A methionine sat at the centre of the site studied here, on a DUF2000 domain-containing protein from Bacillota. All three CDR loops of the starting nanobody packed against this flexible, nonpolar residue.

Target sequence: MSIEENKCVMIIDSTLPLGLIANTSAILGITLGHKLNSIIGEDLIDASQTKHLGITNIPIPILNGSTTTIHEVLEKIKNNNWNDLVIVDFSNTAQTCKDYQIYKEKVKSIPSAMFQYLGIGLYGSSRKINKLTGNMPLLR

Starting binder: DVQLVESGGGLVQPGGSLRLSCAASESISIKDPMAWYRQGPGEQRELVAVIRKGLTPKYADSVKGRFTISRDNAKNMVYLLMSNLRPEDTAVYYCNRDPTEPWGQGTQVTVSS

Here is the predicted structure of the unmutated complex.
Amino acid sequence: MSIEENKCVMIIDSTLPLGLIANTSAILGITLGHKLNSIIGEDLIDASQTKHLGITNIPIPILNGSTTTIHEVLEKIKNNNWNDLVIVDFSNTAQTCKDYQIYKEKVKSIPSAMFQYLGIGLYGSSRKINKLTGNMPLLR
Amino acid sequence: DVQLVESGGGLVQPGGSLRLSCAASESISIKDPMAWYRQGPGEQRELVAVIRKGLTPKYADSVKGRFTISRDNAKNMVYLLMSNLRPEDTAVYYCNRDPTEPWGQGTQVTVSS
């Protein structure tokens, strides 16, 4: 029996200030860690018998993108009907709201095509992820 | 703080054509999307068309093949070319770059036999 490899990537707007890039990836990572049952490794015990909480057990490369390239990727996913991919997004709407209830109300009025994405996280089969992101460079 | 002013509406017979214009009070970033919405009597405002640099324009199913959105950033203008108009297209039409910002007055399109 073969086991299909899964892959996780983030695509983040490379023009953001460093702190916002870091914050965006942290937020995307929190949601991915919560939604995915299999990407956090077990807790570990070191040689001194100290416990270390489990962390991600897969690499999460961060790719250089823009709101336009994020929209292109999302459109390809929709057009291919790849409903099995896990997608989390973070937009300027989310970034500028200090209150989740305000964010919730604003999202109700925004059509999907009108979002200004700062980043997305993607998880699913390596074949699909590679097809979507294969030529994107790492964020440097 | 950008003001968007819609114009070009009017009364037209079914099968007719109109071109709506959206004038911005100042330059709009080419990174910002621009959209047309419409609101018919007693209805919620609905998205009609979206244009974003680098992507093919998107349209509501009800207007595909009949409406064309276009954009002239040098003139701070967005257009909606409406062809083969139907009574169902009767609405106030609005342009917008960010639907969480205040809406303009809109422009009335009435399609009546």

Around this methionine, Met114, the target presented nonpolar Ile110, Pro111 and Ala113, along with polar His71, Glu75 and Gln116. Numbering is sequential along each chain, with no antibody scheme. All structures and binding effects were computed, not measured. Each variant was compared with its parent sequence, the best design up to that point.

## Variant 1

Leu55→Ile + Pro99→Asp altered a CDR2 leucine lying against target His71 and Glu72, and a CDR3 proline against target Ser109, Ile110 and Met114. Carrying these changes, the binder was predicted to be far weaker than the parent sequence. No reliable pose emerged. A carboxylate may be costly on such a nonpolar patch, though the branching of isoleucine could also have interfered.

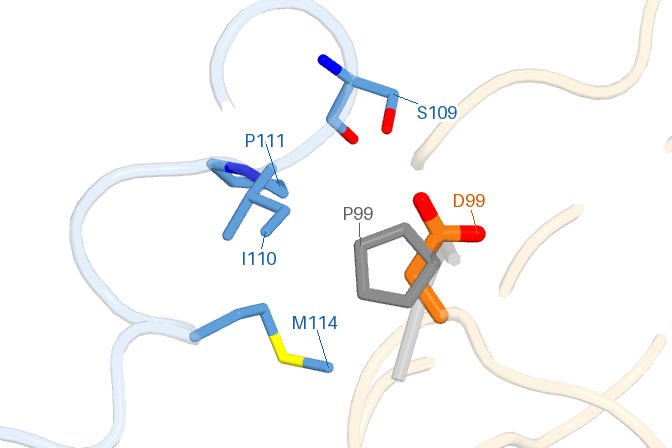
Pro99→Asp, with the old side chain gray, the new one orange, and target Ser109, Ile110, Pro111 and Met114 blue. Dashes in these pictures mark polar contacts in a single prediction; the text follows the consensus of the predictions, so the two can differ.

## Variant 2

Leu55→Arg + Asn96→Gln + Pro99→Glu changed the same two residues and an asparagine that grazed target Met114. Afterwards, the binder was expected to hold on far more loosely than the parent sequence. Its placement was uncertain, perhaps because two packing residues had become charged, and charges resist leaving water.

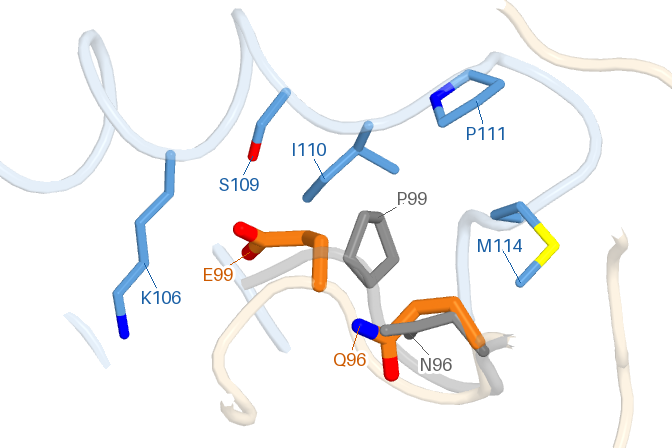
Pro99→Glu + Asn96→Gln, overlaid on the parent pose, near target Ile110 and Met114.

## Variant 3

Pro33→Gly + Leu55→Phe removed a CDR1 ring resting on target Met114 and Gln116 and enlarged the leucine beside target His71. Versus the parent sequence, predicted binding was far worse, with no dependable pose. Glycine may have loosened the loop, or phenylalanine crowded the target helix.

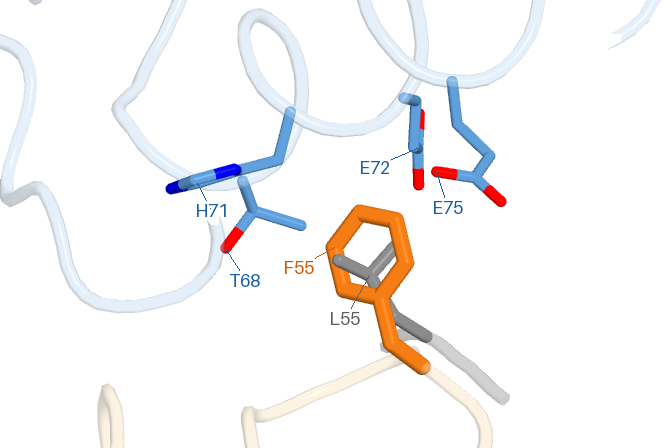
Leu55→Phe beside target His71, Glu72 and Glu75.

## Variant 4

Asp32→Pro + Pro33→His + Arg52→Thr replaced three binder residues touching target Gln116. The arginine also hydrogen-bonded to target His71 and the backbone of Ala113 and Phe115. The computed comparison with the parent sequence came out far worse. No clear binding mode remained, plausibly because threonine and proline could not reproduce the old hydrogen bonds.

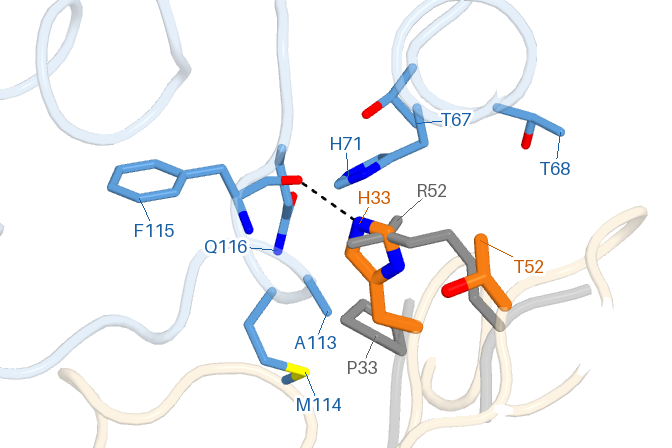
Pro33→His + Arg52→Thr near target His71, Met114 and Gln116.

## Variant 5

Pro33→Ile + Lys53→Ser changed the proline on target Met114 and Gln116 and a CDR2 lysine that brushed target Thr68. Carrying both, the binder was predicted to be stronger, and it became the parent sequence.

Ile33 packed against target Thr67, His71 and Met114, while Ser53 made a backbone hydrogen bond to target Thr68. Binder Arg52 traded its hydrogen bonds to target Ala113, Phe115 and Gln116 for a salt bridge with Glu75. Binder Arg97 gained a backbone hydrogen bond to target Gln116, and binder Asp98 a hydrogen bond to target Asn92. The gain may reflect this wider rearrangement, and neither change can be credited alone.

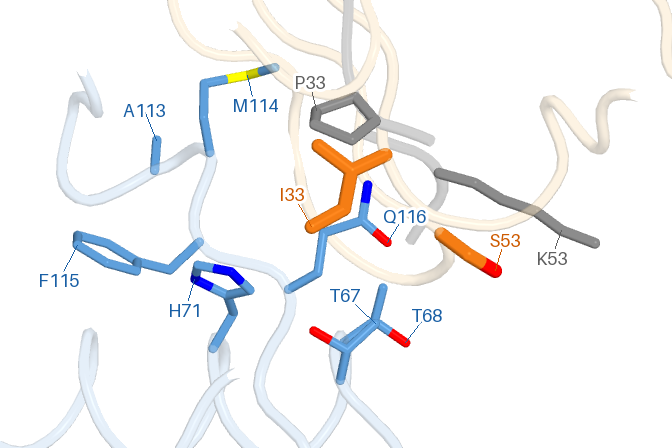
Pro33→Ile + Lys53→Ser near target Thr67, Thr68, His71 and Met114.

## Variant 6

Ser53→Asp + Leu55→Ile + Thr100→Ser altered the serine bonded to target Thr68, the leucine on target Glu72 and a CDR3 threonine on target Lys106 and Ile110. After these changes, the modelled hold was far looser than that of the parent sequence, without a settled pose. Aspartate may have been repelled by the acidic target helix, and serine lacks threonine's methyl group for packing.

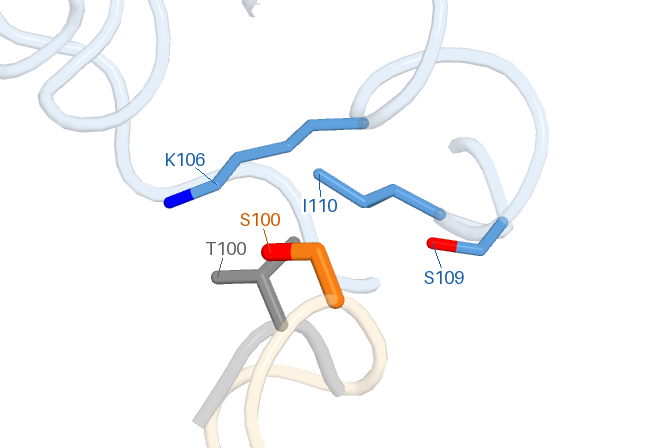
Thr100→Ser beside target Lys106, Ser109 and Ile110.

## Variant 7

Ala35→Ser + Asp98→Gln changed a CDR1 alanine against target Met114 and the aspartate bonded to target Asn92. Versus the parent sequence, this variant was predicted to bind far worse. It could not be placed reliably. A hydroxyl may suit the methionine poorly, or the longer glutamine may have missed the hydrogen bond.

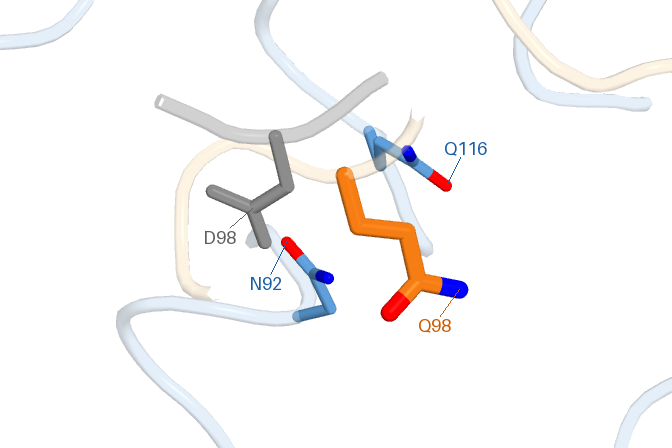
Asp98→Gln, overlaid on the parent pose, near target Asn92 and Gln116.

## Variant 8

Lys58→Asn + Asn96→Ile replaced a CDR2 lysine salt-bridged to target Glu75 and the asparagine grazing target Met114. The computed result was about equal to the parent sequence, which was kept.

Asn58 made no steady contact, and Ile96 still only skimmed the methionine. Binder Arg52 gained packing on target Ala113, while binder Asp98 and Pro99 lost their contacts with target Asn92 and Met114, respectively. The lysine's salt bridge therefore seemed dispensable.

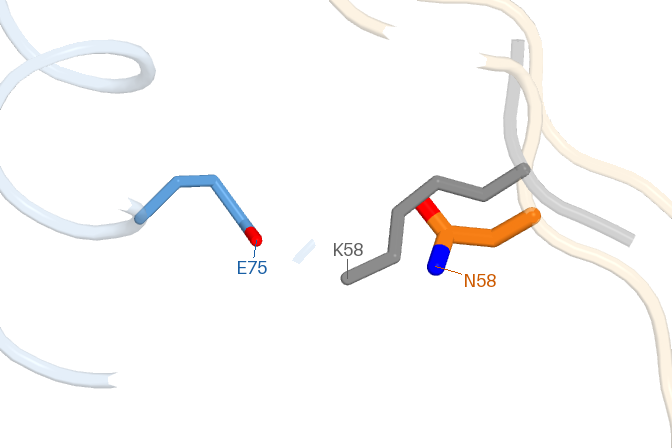
Lys58→Asn beside target Glu75.

## Variant 9

Ile33→Lys + Ala35→Val + Lys58→Ser changed two residues on target Met114 and the same salt-bridging lysine. Carrying all three, the binder was expected to be far weaker than the parent sequence. No trustworthy pose was found, possibly because of the charge and bulk added beside the methionine.

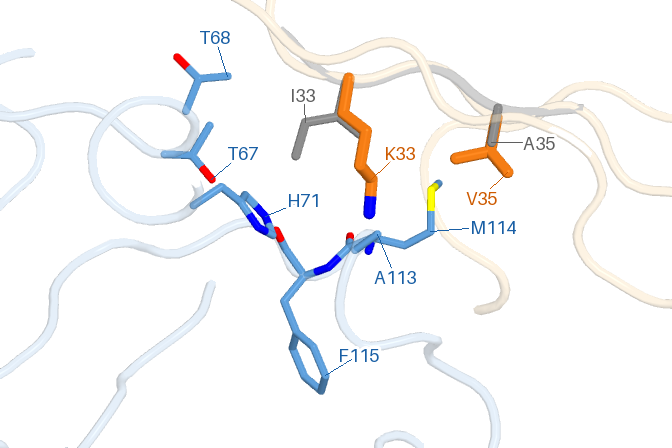
Ile33→Lys + Ala35→Val, overlaid on the parent pose, near target His71 and Met114.

## Variant 10

Ile33→Arg + Ala35→Thr + Thr100→Ser again altered the pair on target Met114, along with the threonine on target Lys106 and Ile110. Afterwards, the predicted grip was far looser than that of the parent sequence. The pose was unresolved, consistent with the methionine favoring nonpolar neighbours.

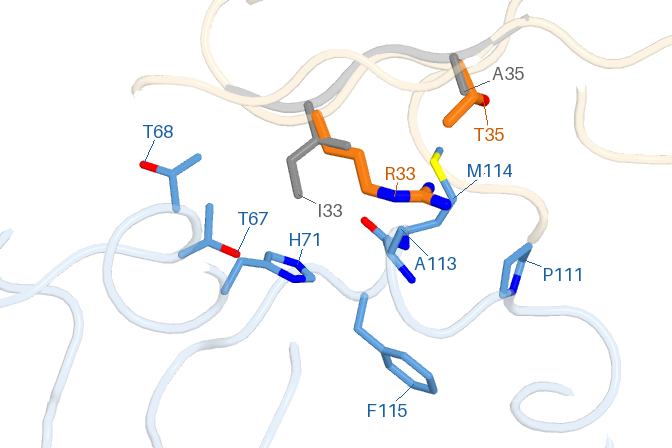
Ile33→Arg + Ala35→Thr, overlaid on the parent pose, near target His71, Pro111 and Met114.

## Variant 11

Ala35→Val + Leu55→Trp + Thr100→Pro changed one contact per loop, facing target Met114, Glu72, and Lys106 with Ile110, respectively. Versus the parent sequence, modelled binding was far worse, and no convincing complex formed. The larger side chains may not have fitted, or proline may have distorted CDR3.

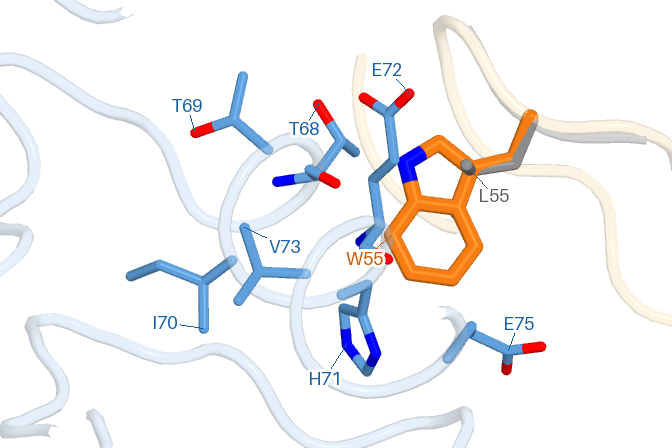
Leu55→Trp, overlaid on the parent pose, against target His71, Glu72 and Glu75.

## Variant 12

Ile33→Pro + Met34→Ile + Lys58→Ile replaced the isoleucine on target Thr67, His71 and Met114, a neighbour without steady target contact, and the lysine paired with target Glu75. The prediction came out better, making this the parent sequence.

The restored Pro33 packed against target Ala113 and Met114. Ile34 just reached target Met114, and Ile58 brushed target Ala113. Binder Arg52 gained packing on that alanine, while binder Pro99 left the methionine. These light contacts do not clearly explain the gain.

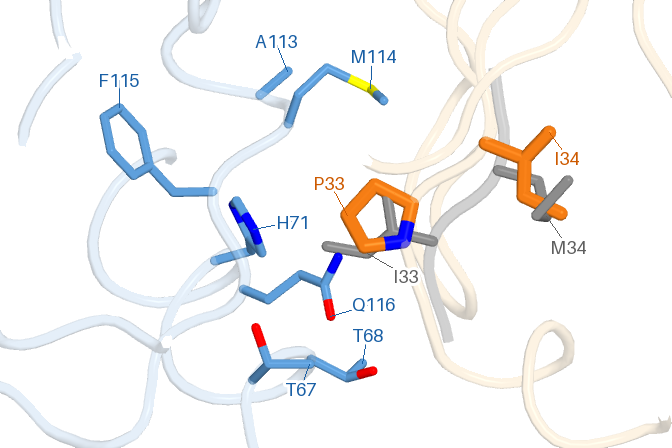
Ile33→Pro + Met34→Ile near target His71, Ala113 and Met114.

## Variant 13

Ala35→Ile + Val50→Phe + Leu55→Phe enlarged two residues on target Met114 and the leucine along target His71, Glu72 and Glu75. Carrying these changes, the binder was predicted to be far weaker than the parent sequence. It had no well-defined pose, suggesting that even nonpolar bulk can hurt where surfaces already meet.

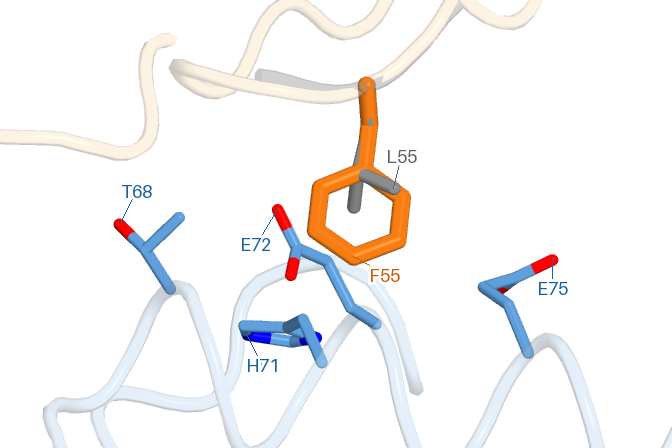
Leu55→Phe, overlaid on the parent pose, beside target His71, Glu72 and Glu75.

## Variant 14

Ile30→Ser + Arg97→Ala changed a CDR1 residue lacking steady target contact and the arginine with a backbone hydrogen bond to target Gln116. After both, the binder was expected to hold on more loosely than the parent sequence.

Ser30 made no steady contact either, and Ala97 only grazed target Met114 and Gln116. Binder Arg52 lost its packing on target His71. These losses may have outweighed new backbone hydrogen bonds to target Gln116 and Thr68 and new packing on target Ala113.

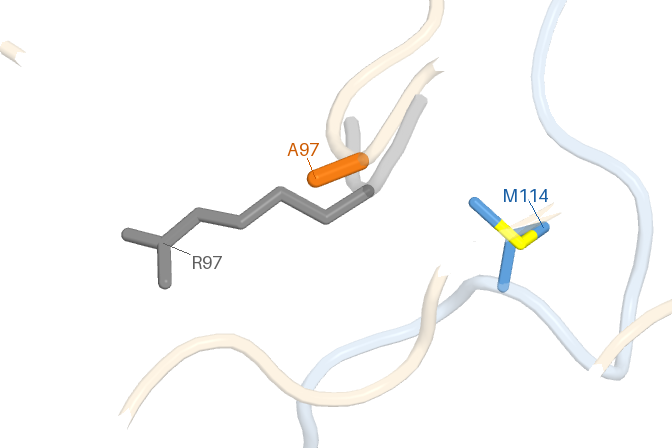
Arg97→Ala beside target Met114.

## Variant 15

Asp32→Asn + Pro99→Ala altered an aspartate lightly touching target Gln116 and the proline on target Ile110. Set against the parent sequence, the computed outcome was far worse, with the pose left uncertain. Losing the proline ring may have cost both packing and loop rigidity.

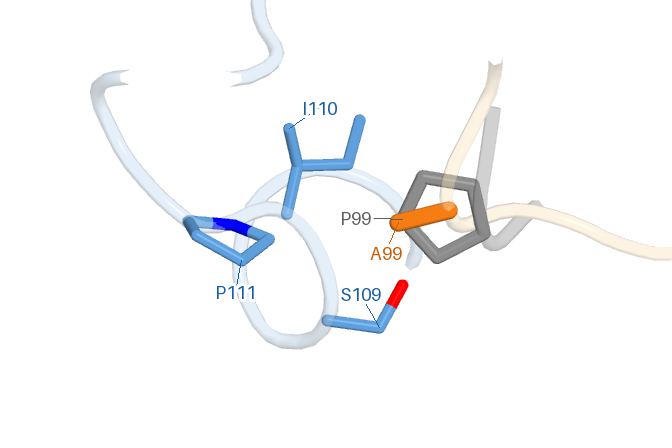
Pro99→Ala beside target Ser109, Ile110 and Pro111.

## Variant 16

Ser29→Phe + Asp32→Leu + Arg97→Ala changed a CDR1 serine without steady target contact, the aspartate grazing target Gln116 and the arginine bonded to that glutamine. Versus the parent sequence, this variant was predicted to bind far better, and all three changes were carried forward.

Leu32 packed against target Gln116, binder Pro33 gained target His71, and Phe29 made no steady contact. Ala97 kept the backbone hydrogen bond, which evidently needed no arginine side chain. Since Arg97→Ala also appeared in the weaker variant 14, better CDR1 packing is a plausible explanation, although no change was isolated.

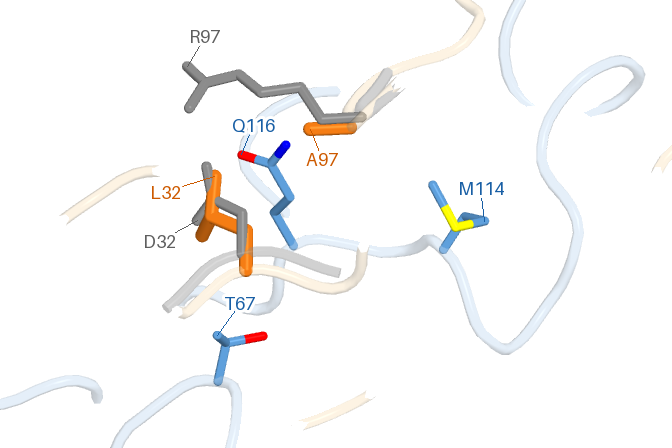
Arg97→Ala + Asp32→Leu near target Thr67, Met114 and Gln116.

## Variant 17

Pro33→Ile + Val50→Thr changed the proline on target His71 and Met114 and a CDR2 valine on the same methionine. Carrying this pair, the binder was predicted to be far weaker than the parent sequence, with no reliable pose. Isoleucine had been acceptable in variant 5, so suspicion falls on threonine's hydroxyl, though the surrounding sequence had since changed.

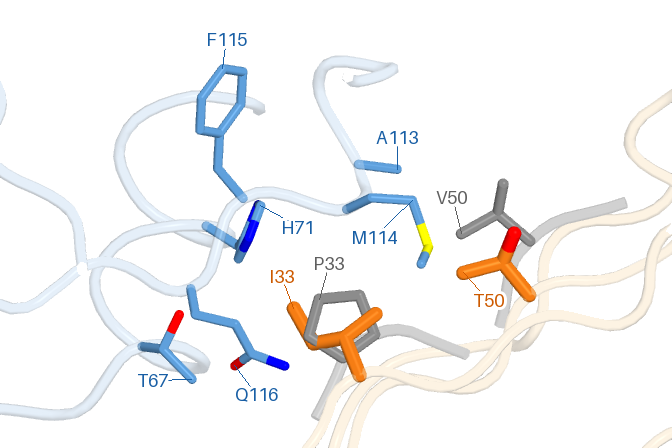
Pro33→Ile + Val50→Thr near target His71, Ala113 and Met114.

## What the predictions favor

The best design was variant 16, with a confidently modelled interface and far better predicted binding than the start. It carried Ser29→Phe + Asp32→Leu + Met34→Ile + Lys53→Ser + Lys58→Ile + Arg97→Ala.

Final binder: DVQLVESGGGLVQPGGSLRLSCAASESIFIKLPIAWYRQGPGEQRELVAVIRSGLTPIYADSVKGRFTISRDNAKNMVYLLMSNLRPEDTAVYYCNADPTEPWGQGTQVTVSS

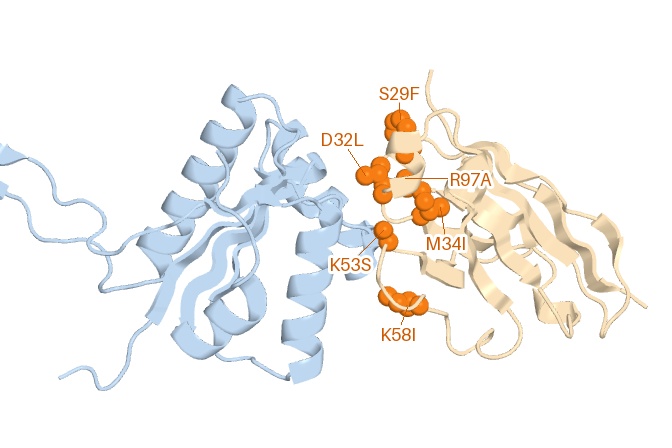
The final complex, with the target pale blue, the binder pale orange and side chains that differ from the start as orange spheres.

Because changes always came in groups, preferences at single positions remain inferences. The predictions favor a compact, nonpolar surround for target Met114, built from binder Ala35, Val50 and proline at 33, or isoleucine in some contexts. Along the acidic helix, they favor binder Arg52 bonding to target His71 and Glu75, with binder Leu55 packed alongside. Target Gln116 is well served by binder Leu32 and a backbone hydrogen bond from position 97. In CDR3, they favor keeping Asp98 for target Asn92, and Pro99 and Thr100 for target Ile110.

A salt bridge from binder position 58 appears optional. The predictions argue against charge at binder positions 33 and 99, hydroxyls or extra bulk at 35 and 50, and aromatic or other replacements for Leu55.